# Fitting a helical minibinder to an MD-2-related protein

How can helices grip a surface of strands and loops, where greasy side chains lie beside polar backbone groups? The side chains favor burial, while the backbone needs hydrogen bonds to replace any water it loses. The site here belongs to an MD-2-related lipid-recognition domain-containing protein from Brachycera.

Target sequence: MFKLCVLISSLLLAMQLGKALEFQDCGSKTGKFTQVTLEGCDTTKAECVLRRNTNVSISIDFALAETASAVKTVVHGKILGIEMPFPLNNPNACLNSGLKCPLDKNEAYRYTATLPVLKSYPKVSVLVKWELQDQNSVDIVCVEIPAKIQ

Starting 84-residue minibinder: SAMREFREFLIEVIKEVSKYLTQGKKDEAKEVVNKKKEKIKEMVEKGGIPPNWKTLVEYLDENDDIDPMKFMLKVMELLLEEHQ

Predicted complex (target, then binder):
């Protein structure tokens, strides 16, 4: 009887773990992200929900192996293998993002930003590609976030 | 097929527009659209293209000052309709 309850609990945990949101590395070169948080994500679902006519918050915890004198943010939505730009209000990550440039190697940082989800965006599943690039346009971090625009 | 050639052409146009917009080069992105709009209209009118693509031609004709982001969104809307 106790063993049956343990087996049922283990199956439920495995099902929950198999449905967890996955943040994919898409080409981080000089750094590594350790945690990504996006408003509207239920980590038990396969996709984050991005509601149109809203602004959503993102946080990226990362460290880097090379110093960076400047950081810029580049965001695309990948739909049908096509990368569409997602314009940000503030693409300069050295300003009002929780970063103080220059960034020192082997230090941990937390980047924060707001992603505008415009009313004109199509209601579609999208891979959000979020890049933090150094002064040479080299990816410090590259993260792909599965999302659905609603 | 005519639709496949048109789709490949449009995808290359969108990639170029996306590149300039990512760099903050809005005028260059707009110029890409302006340079390509007559070719787009020609390919849609040639035949073998679903009739809903005429709404892209109408958009290009109705707008003297093309917003390159709105152009990309219109193209993506139509591509998504074809994919369905």
């Amino acid at each position: 009887m106790f063993k049956l309850c343990v087996l049922i609990s283990s199956l439920l945990l495995a099902m929950q773990l198999g449905k967890a949101l996955e943040f994919q590395d898409c080409g981080s070169k000089t750094g590594k992200f350790t945690q990504v948080t996006l408003e509207g994500c239920d980590t038990t679902k396969a996709e984050c929900v991005l509601r149109r006519n809203t602004n959503v918050s993102i946080s990226i915890d990362f460290a880097l192996a090379e110093t960076a004198s400047a950081v810029k943010t580049v965001v695309h939505g990948k739909i049908l293998g096509i990368e569409m730009p997602f314009p940000l209000n503030n693409p300069n990550a050295c300003l009002n993002s929780g970063l103080k440039c220059p960034l020192d190697k082997n230090e941990a940082y937390r980047y924060t930003a707001t992603l505008p989800v415009l009313k004109s965006y199509p209601k579609v599943s999208v891979l959000v590609k979020w890049e933090l690039q150094d002064q040479n346009s080299v990816d410090i971090v590259c993260v792909e976030i599965p999302a659905k625009i609603q | 097929s005519a639709m496949r050639e048109f789709r490949e052409f449009l995808i290359e146009v969108i990639k170029e527009v996306s590149k300039y917009l990512t760099q903050g080069k809005k005028d260059e992105a707009k110029e890409v659209v302006n340079k390509k709009k007559e070719k787009i209209k020609e390919m849609v009118e040639k035949g073998g293209i679903p009739p809903n693509w005429k709404t892209l031609v109408e958009y290009l004709d109705e707008n003297d000052d093309i917003d390159p982001m709105k152009f990309m969104l219109k193209v993506m809307e139509l591509l998504l309709e074809e994919h369905q």

All structures and binding effects are computed; none of these binders has been made or assayed.

The binder meets the target with helices 1 and 4. Each step mutates the current lead, the best binder so far.

## Step 1: T22N, L73F and L80E

Binder Thr22 hydrogen-bonds to target His76. Binder Leu73 touches target Met84 and Tyr121, while binder Leu80 meets target Ile79, Leu80, Pro122 and Val124.

The mutant is expected to be a much stronger binder and becomes the current lead. Asn22 hydrogen-bonds to the target's Glu83 backbone, Phe73 adds target Phe86, Ser120 and Pro122 to leucine's partners, and Glu80 keeps only target Val124. Binder Glu77 gains a hydrogen bond to the target's Lys123 backbone, while binder Ser18 loses one to target Glu83. Broader aromatic packing may help, although the mutations are not separated.

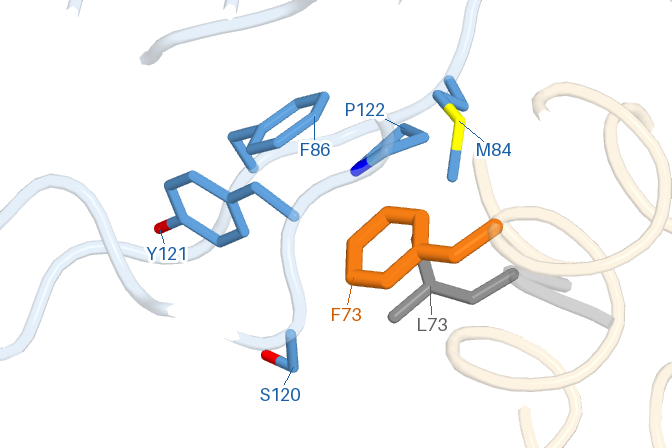
L73F beside target Met84, Phe86, Ser120, Tyr121 and Pro122, with the old side chain gray, the new orange and target residues blue. Each close-up shows one of several predicted models, with close polar atoms joined by dashes; the text counts only contacts that most of the models share.

## Step 2: I14F, S18L and E80S

Binder Ile14 rests on target Ile82, Ser18 grazes target Ile82 and Glu83, and Glu80 touches target Val124.

A much weaker binder is expected, and no reliable pose emerges. Larger side chains on helix 1 may crowd the target strand.

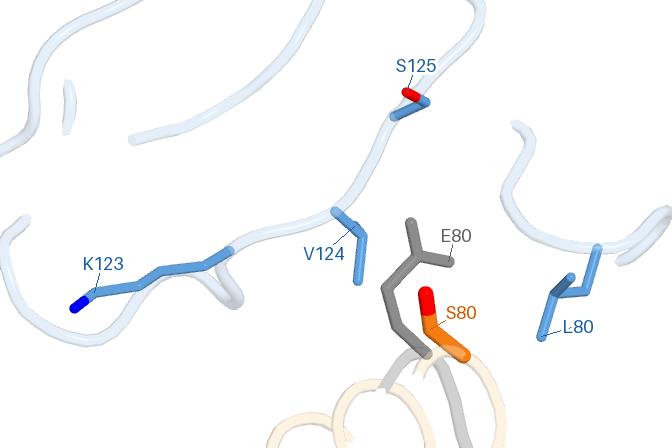
E80S with target Leu80, Lys123, Val124 and Ser125.

## Step 3: N22E and F73L

Binder Asn22 bonds to the target's Glu83 backbone, and Phe73 covers the target patch of Met84, Phe86 and Ser120 through Pro122.

This variant is expected to be a much weaker binder. Glu22 bonds to target His76 instead, Leu73 misses target Ser120 and Tyr121, and binder Glu77 loses its backbone bond. Glutamate lacks asparagine's donor group and leucine covers less surface, so both could contribute.

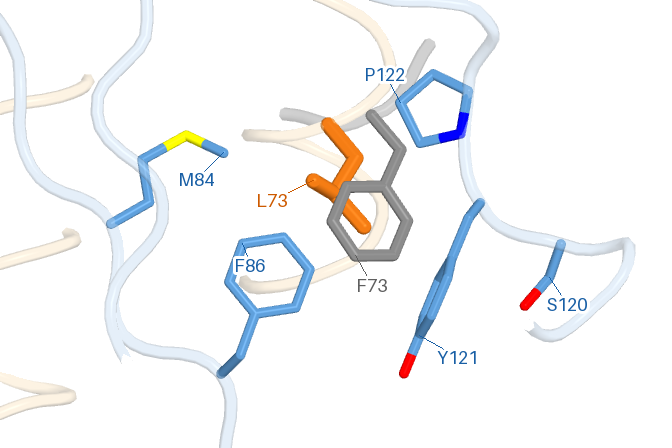
F73L with target Met84, Phe86, Tyr121 and Pro122.

## Step 4: F73T and E80H

Binder Phe73 bridges target Met84 and the loop around Tyr121, while Glu80 lies against target Val124.

The pair is expected to give a much weaker binder. His80 still touches target Val124. Thr73 hydrogen-bonds to the target's Ser120 backbone but packs only against Pro122, suggesting that a new bond cannot repay the lost ring.

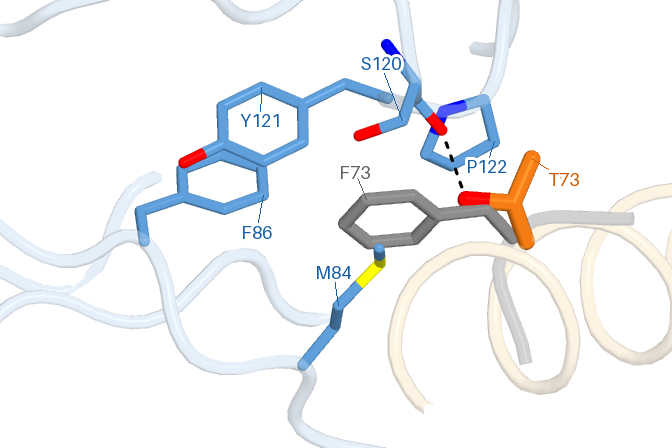
F73T with target Met84, Phe86, Ser120 and Pro122.

## Step 5: M69L, F73L and E77L

Binder Met69 touches target Met84, Phe73 occupies its patch, and Glu77 meets target Pro122 and the Lys123 backbone.

The expectation is a much weaker binder, with no dependable placement on the target. Losing the ring and a hydrogen bond together is a plausible cause, but individual effects are unknown.

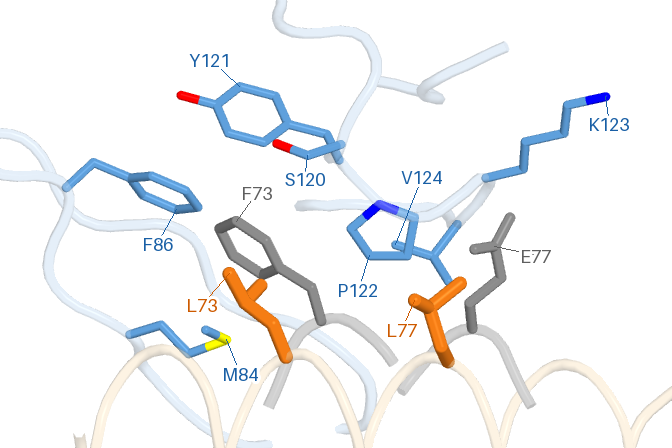
F73L and E77L with target Met84, Phe86, Pro122 and Lys123.

## Step 6: S18Y and L79M

Binder Ser18 brushes target Ile82 and Glu83, and binder Leu79 contacts target Leu80.

The result is expected to be a weaker binder. Met79 keeps leucine's partner, and Tyr18 reaches target Met84 and Pro85. However, binder Leu21 and Met69 lose their packing and Asn22 its backbone bond. Tyrosine seems to make contacts at its neighbors' expense.

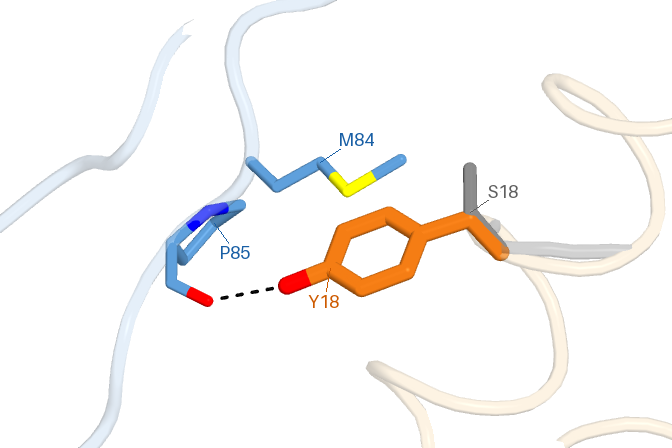
S18Y with target Met84 and Pro85, the old binder overlaid on the new pose.

## Step 7: L21A, M76R and E77I

Binder Leu21 leans on target Pro85, Met76 nestles among target Ile79, Ile82 and Met84, and Glu77 bonds to the target's Lys123 backbone.

Together the mutations are expected to make a much weaker binder. The pose is uncertain, but placing arginine's charge among hydrocarbons is probably costly, and the other changes may remove useful contacts.

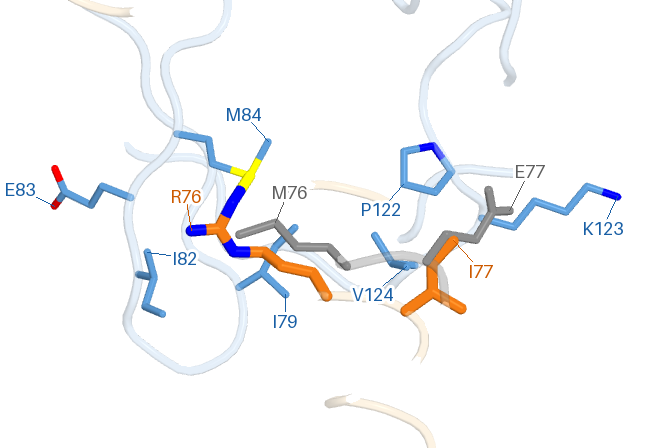
M76R and E77I with target Ile79, Ile82, Met84 and Lys123.

## Step 8: M72W and E77D

Binder Met72 touches target Met84, while Glu77 engages target Pro122 and Lys123.

This design is expected to be a weaker binder. Yet Trp72 adds target Ile79 and Ile82, and Asp77 preserves glutamate's packing and backbone bond. The contacts do not explain the decline.

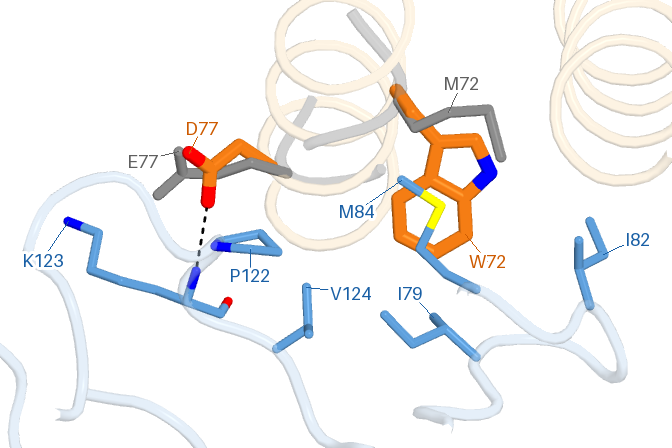
M72W and E77D with target Ile79, Ile82, Met84, Pro122 and Lys123.

## Step 9: F73K and M76F

Binder Phe73 and Met76 share target Met84, with the methionine also reaching target Ile79 and Ile82.

A much weaker binder is expected. Lys73 retains only target Ser120 and Pro122, and Phe76 misses target Ile82. Poorer hydrophobic coverage by helix 4 likely outweighs contacts regained by binder Ile11 and Ser18.

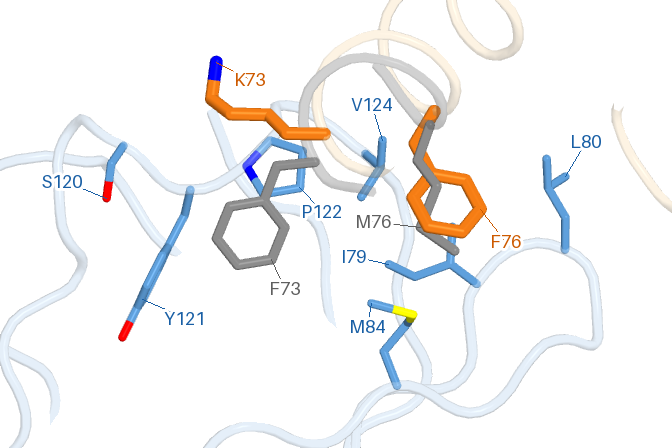
F73K and M76F with target Ile79, Met84, Ser120 and Pro122.

## Step 10: K15I, N22L and M76Y

Binder Lys15 lies on target Ile82, Asn22 bonds to target Glu83, and Met76 sits in its hydrophobic cluster.

The mutant is expected to be a much weaker binder. Ile15 and Tyr76 keep the old partners, with tyrosine adding a bond to the target's Ile82 backbone. Leu22 lies along target Glu83 through Pro85 but cannot replace asparagine's hydrogen bond. That loss, or tyrosine's bulk, may be responsible.

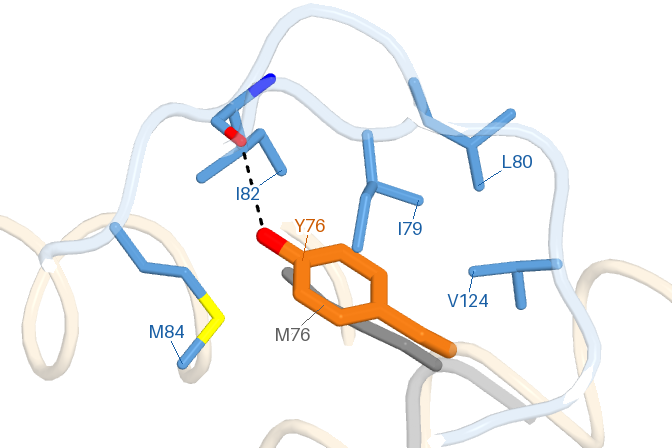
M76Y with target Ile79, Ile82 and Met84.

## Step 11: S18M and F73I

Binder Ser18 skims target Ile82 and Glu83, while Phe73 spreads from target Met84 to Pro122.

These changes are expected to yield a much weaker binder, and its position cannot be modelled reliably. Branched isoleucine may substitute poorly for a flat ring, and methionine may crowd the strand.

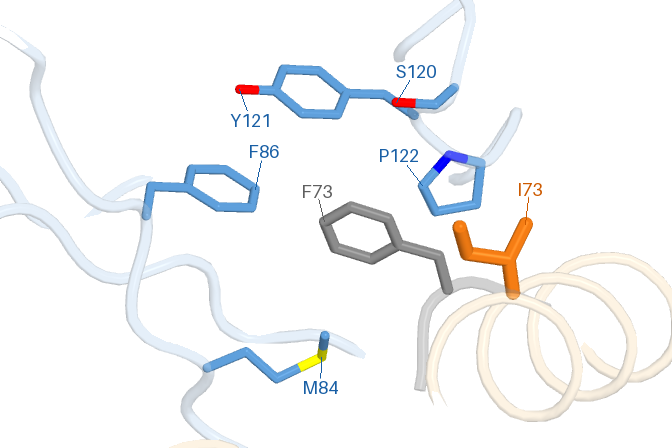
F73I with target Met84, Phe86, Tyr121 and Pro122.

## Step 12: K15S, N22S and H83F

Binder Lys15 contacts target Ile82, Asn22 bonds to target Glu83, and His83 only just reaches target Leu80.

The combination is expected to be a much weaker binder. Phe83 settles against target Leu80, but both new serines make little contact. Although binder Ser18 picks up the backbone bond, shortening the helix 1 side chains probably loosens the fit.

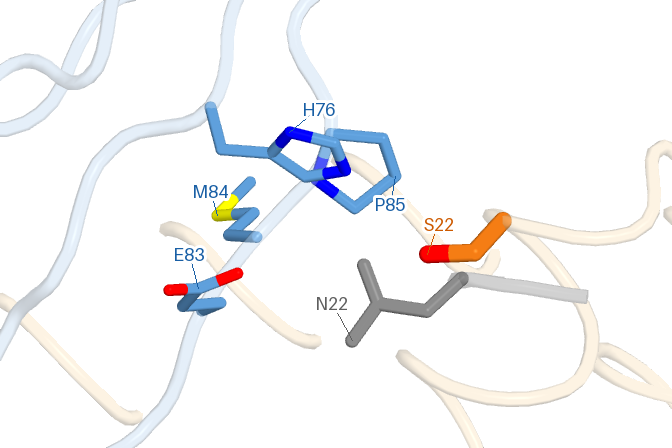
N22S with target His76, Glu83, Met84 and Pro85.

## Step 13: S18A and E58R

Binder Ser18 lightly touches target Ile82 and Glu83. Binder Glu58, on helix 3, has no lasting target contact.

This variant is expected to be a stronger binder and becomes the current lead. Ala18 touches just as lightly and Arg58 finds no steady partner, so contacts offer no explanation. Alanine may stabilize the helix, or the charge reversal may improve electrostatics.

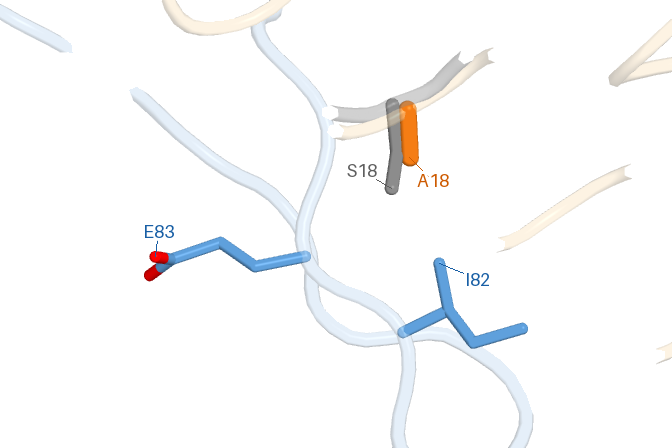
S18A with target Ile82 and Glu83.

## Step 14: M69L and K70H

Binder Met69 rests against target Met84, while neighboring Lys70 has no consistent target partner.

A stronger binder is expected, and both mutations join the current lead. Leu69 contacts target Pro87 instead, and His70 grazes target Ser120. Leucine may suit proline's nonpolar ring, though neither mutation is isolated. M69L also appears in step 5, a reminder that a combination's outcome does not condemn each member.

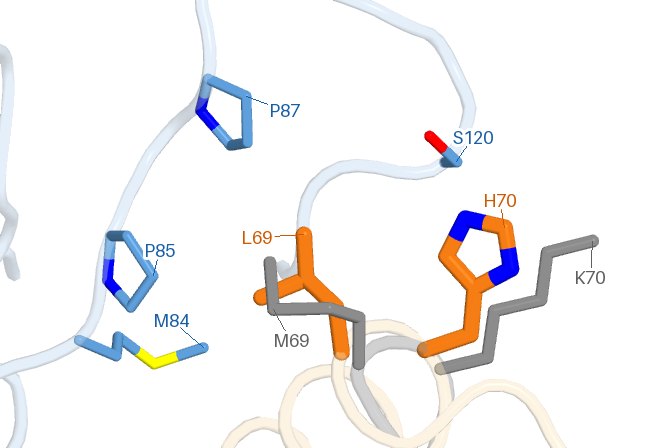
M69L and K70H with target Met84, Pro85, Pro87 and Ser120.

## Step 15: I14F and A18I

Binder Ile14 presses on target Ile82, and Ala18 sits close to target Ile82 and Glu83.

The pair is expected to make a much weaker binder, with no trustworthy pose. As in step 2, enlarging both positions may hold helix 1 away from the strand.

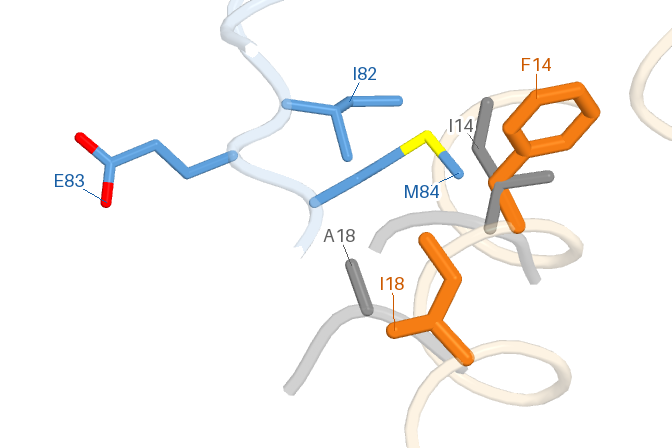
I14F and A18I with target Ile82, Glu83 and Met84.

## Step 16: N22Y, M76I and E80T

Binder Asn22 bonds to target Glu83, and Met76 contacts target Ile79, Ile82 and Met84. In this lead, Glu80 touches target Val124 and bonds to the Ser125 backbone.

The result is expected to be a much weaker binder. Tyr22 meets target His76, Ile76 misses target Ile82, and Thr80 touches target Leu80 and Val124. Both backbone bonds disappear, and the new packing apparently cannot compensate.

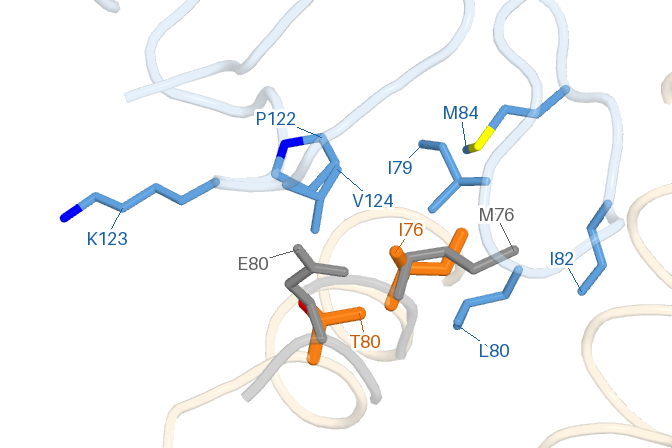
M76I and E80T with target Ile79, Leu80, Ile82, Met84 and Val124.

## Step 17: K15Y and E77Y

Binder Lys15 lies against target Ile82. Binder Glu77 contacts target Pro122 and Lys123, bonding to the latter's backbone.

This design is expected to be a much weaker binder, and its pose is unresolved. The rigid rings may not fit where flexible, charged side chains do.

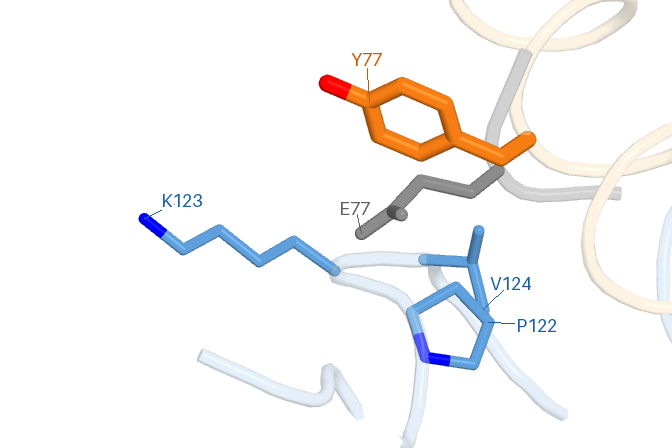
E77Y with target Pro122, Lys123 and Val124.

## What this target wants from a binder

The best design is the lead from step 14, carrying S18A, T22N, E58R, M69L, K70H, L73F and L80E. Its interface is confidently modelled, and it is expected to be a much stronger binder than the starting design.

Final sequence: SAMREFREFLIEVIKEVAKYLNQGKKDEAKEVVNKKKEKIKEMVEKGGIPPNWKTLVRYLDENDDIDPLHFMFKVMELLEEEHQ

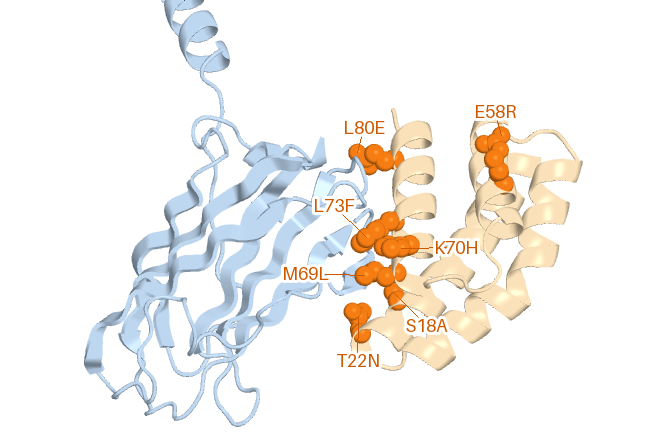
The final complex, with the target pale blue, the binder pale orange and side chains that differ from the start as orange spheres.

The predictions favor a hydrophobic center on binder helix 4: phenylalanine at 73 spanning target Met84, Phe86 and Ser120 through Pro122, and flexible methionine at 76 among target Ile79, Ile82 and Met84. Binder Leu69, Met72 and Leu79 extend this surface. On helix 1, Ile14 and Lys15 cover target Ile82, Leu21 meets target Pro85, and position 18 stays small.

They also favor polar side chains that reach the target backbone: binder Asn22, Glu77 and Glu80 pair with target Glu83, Lys123 and Ser125, respectively. They disfavor added bulk at 14 and 18, loss of the ring at 73, charged, branched or aromatic replacements at 76, and trading backbone bonds for extra packing. Because every step combines mutations, these preferences are inferred from patterns across the designs.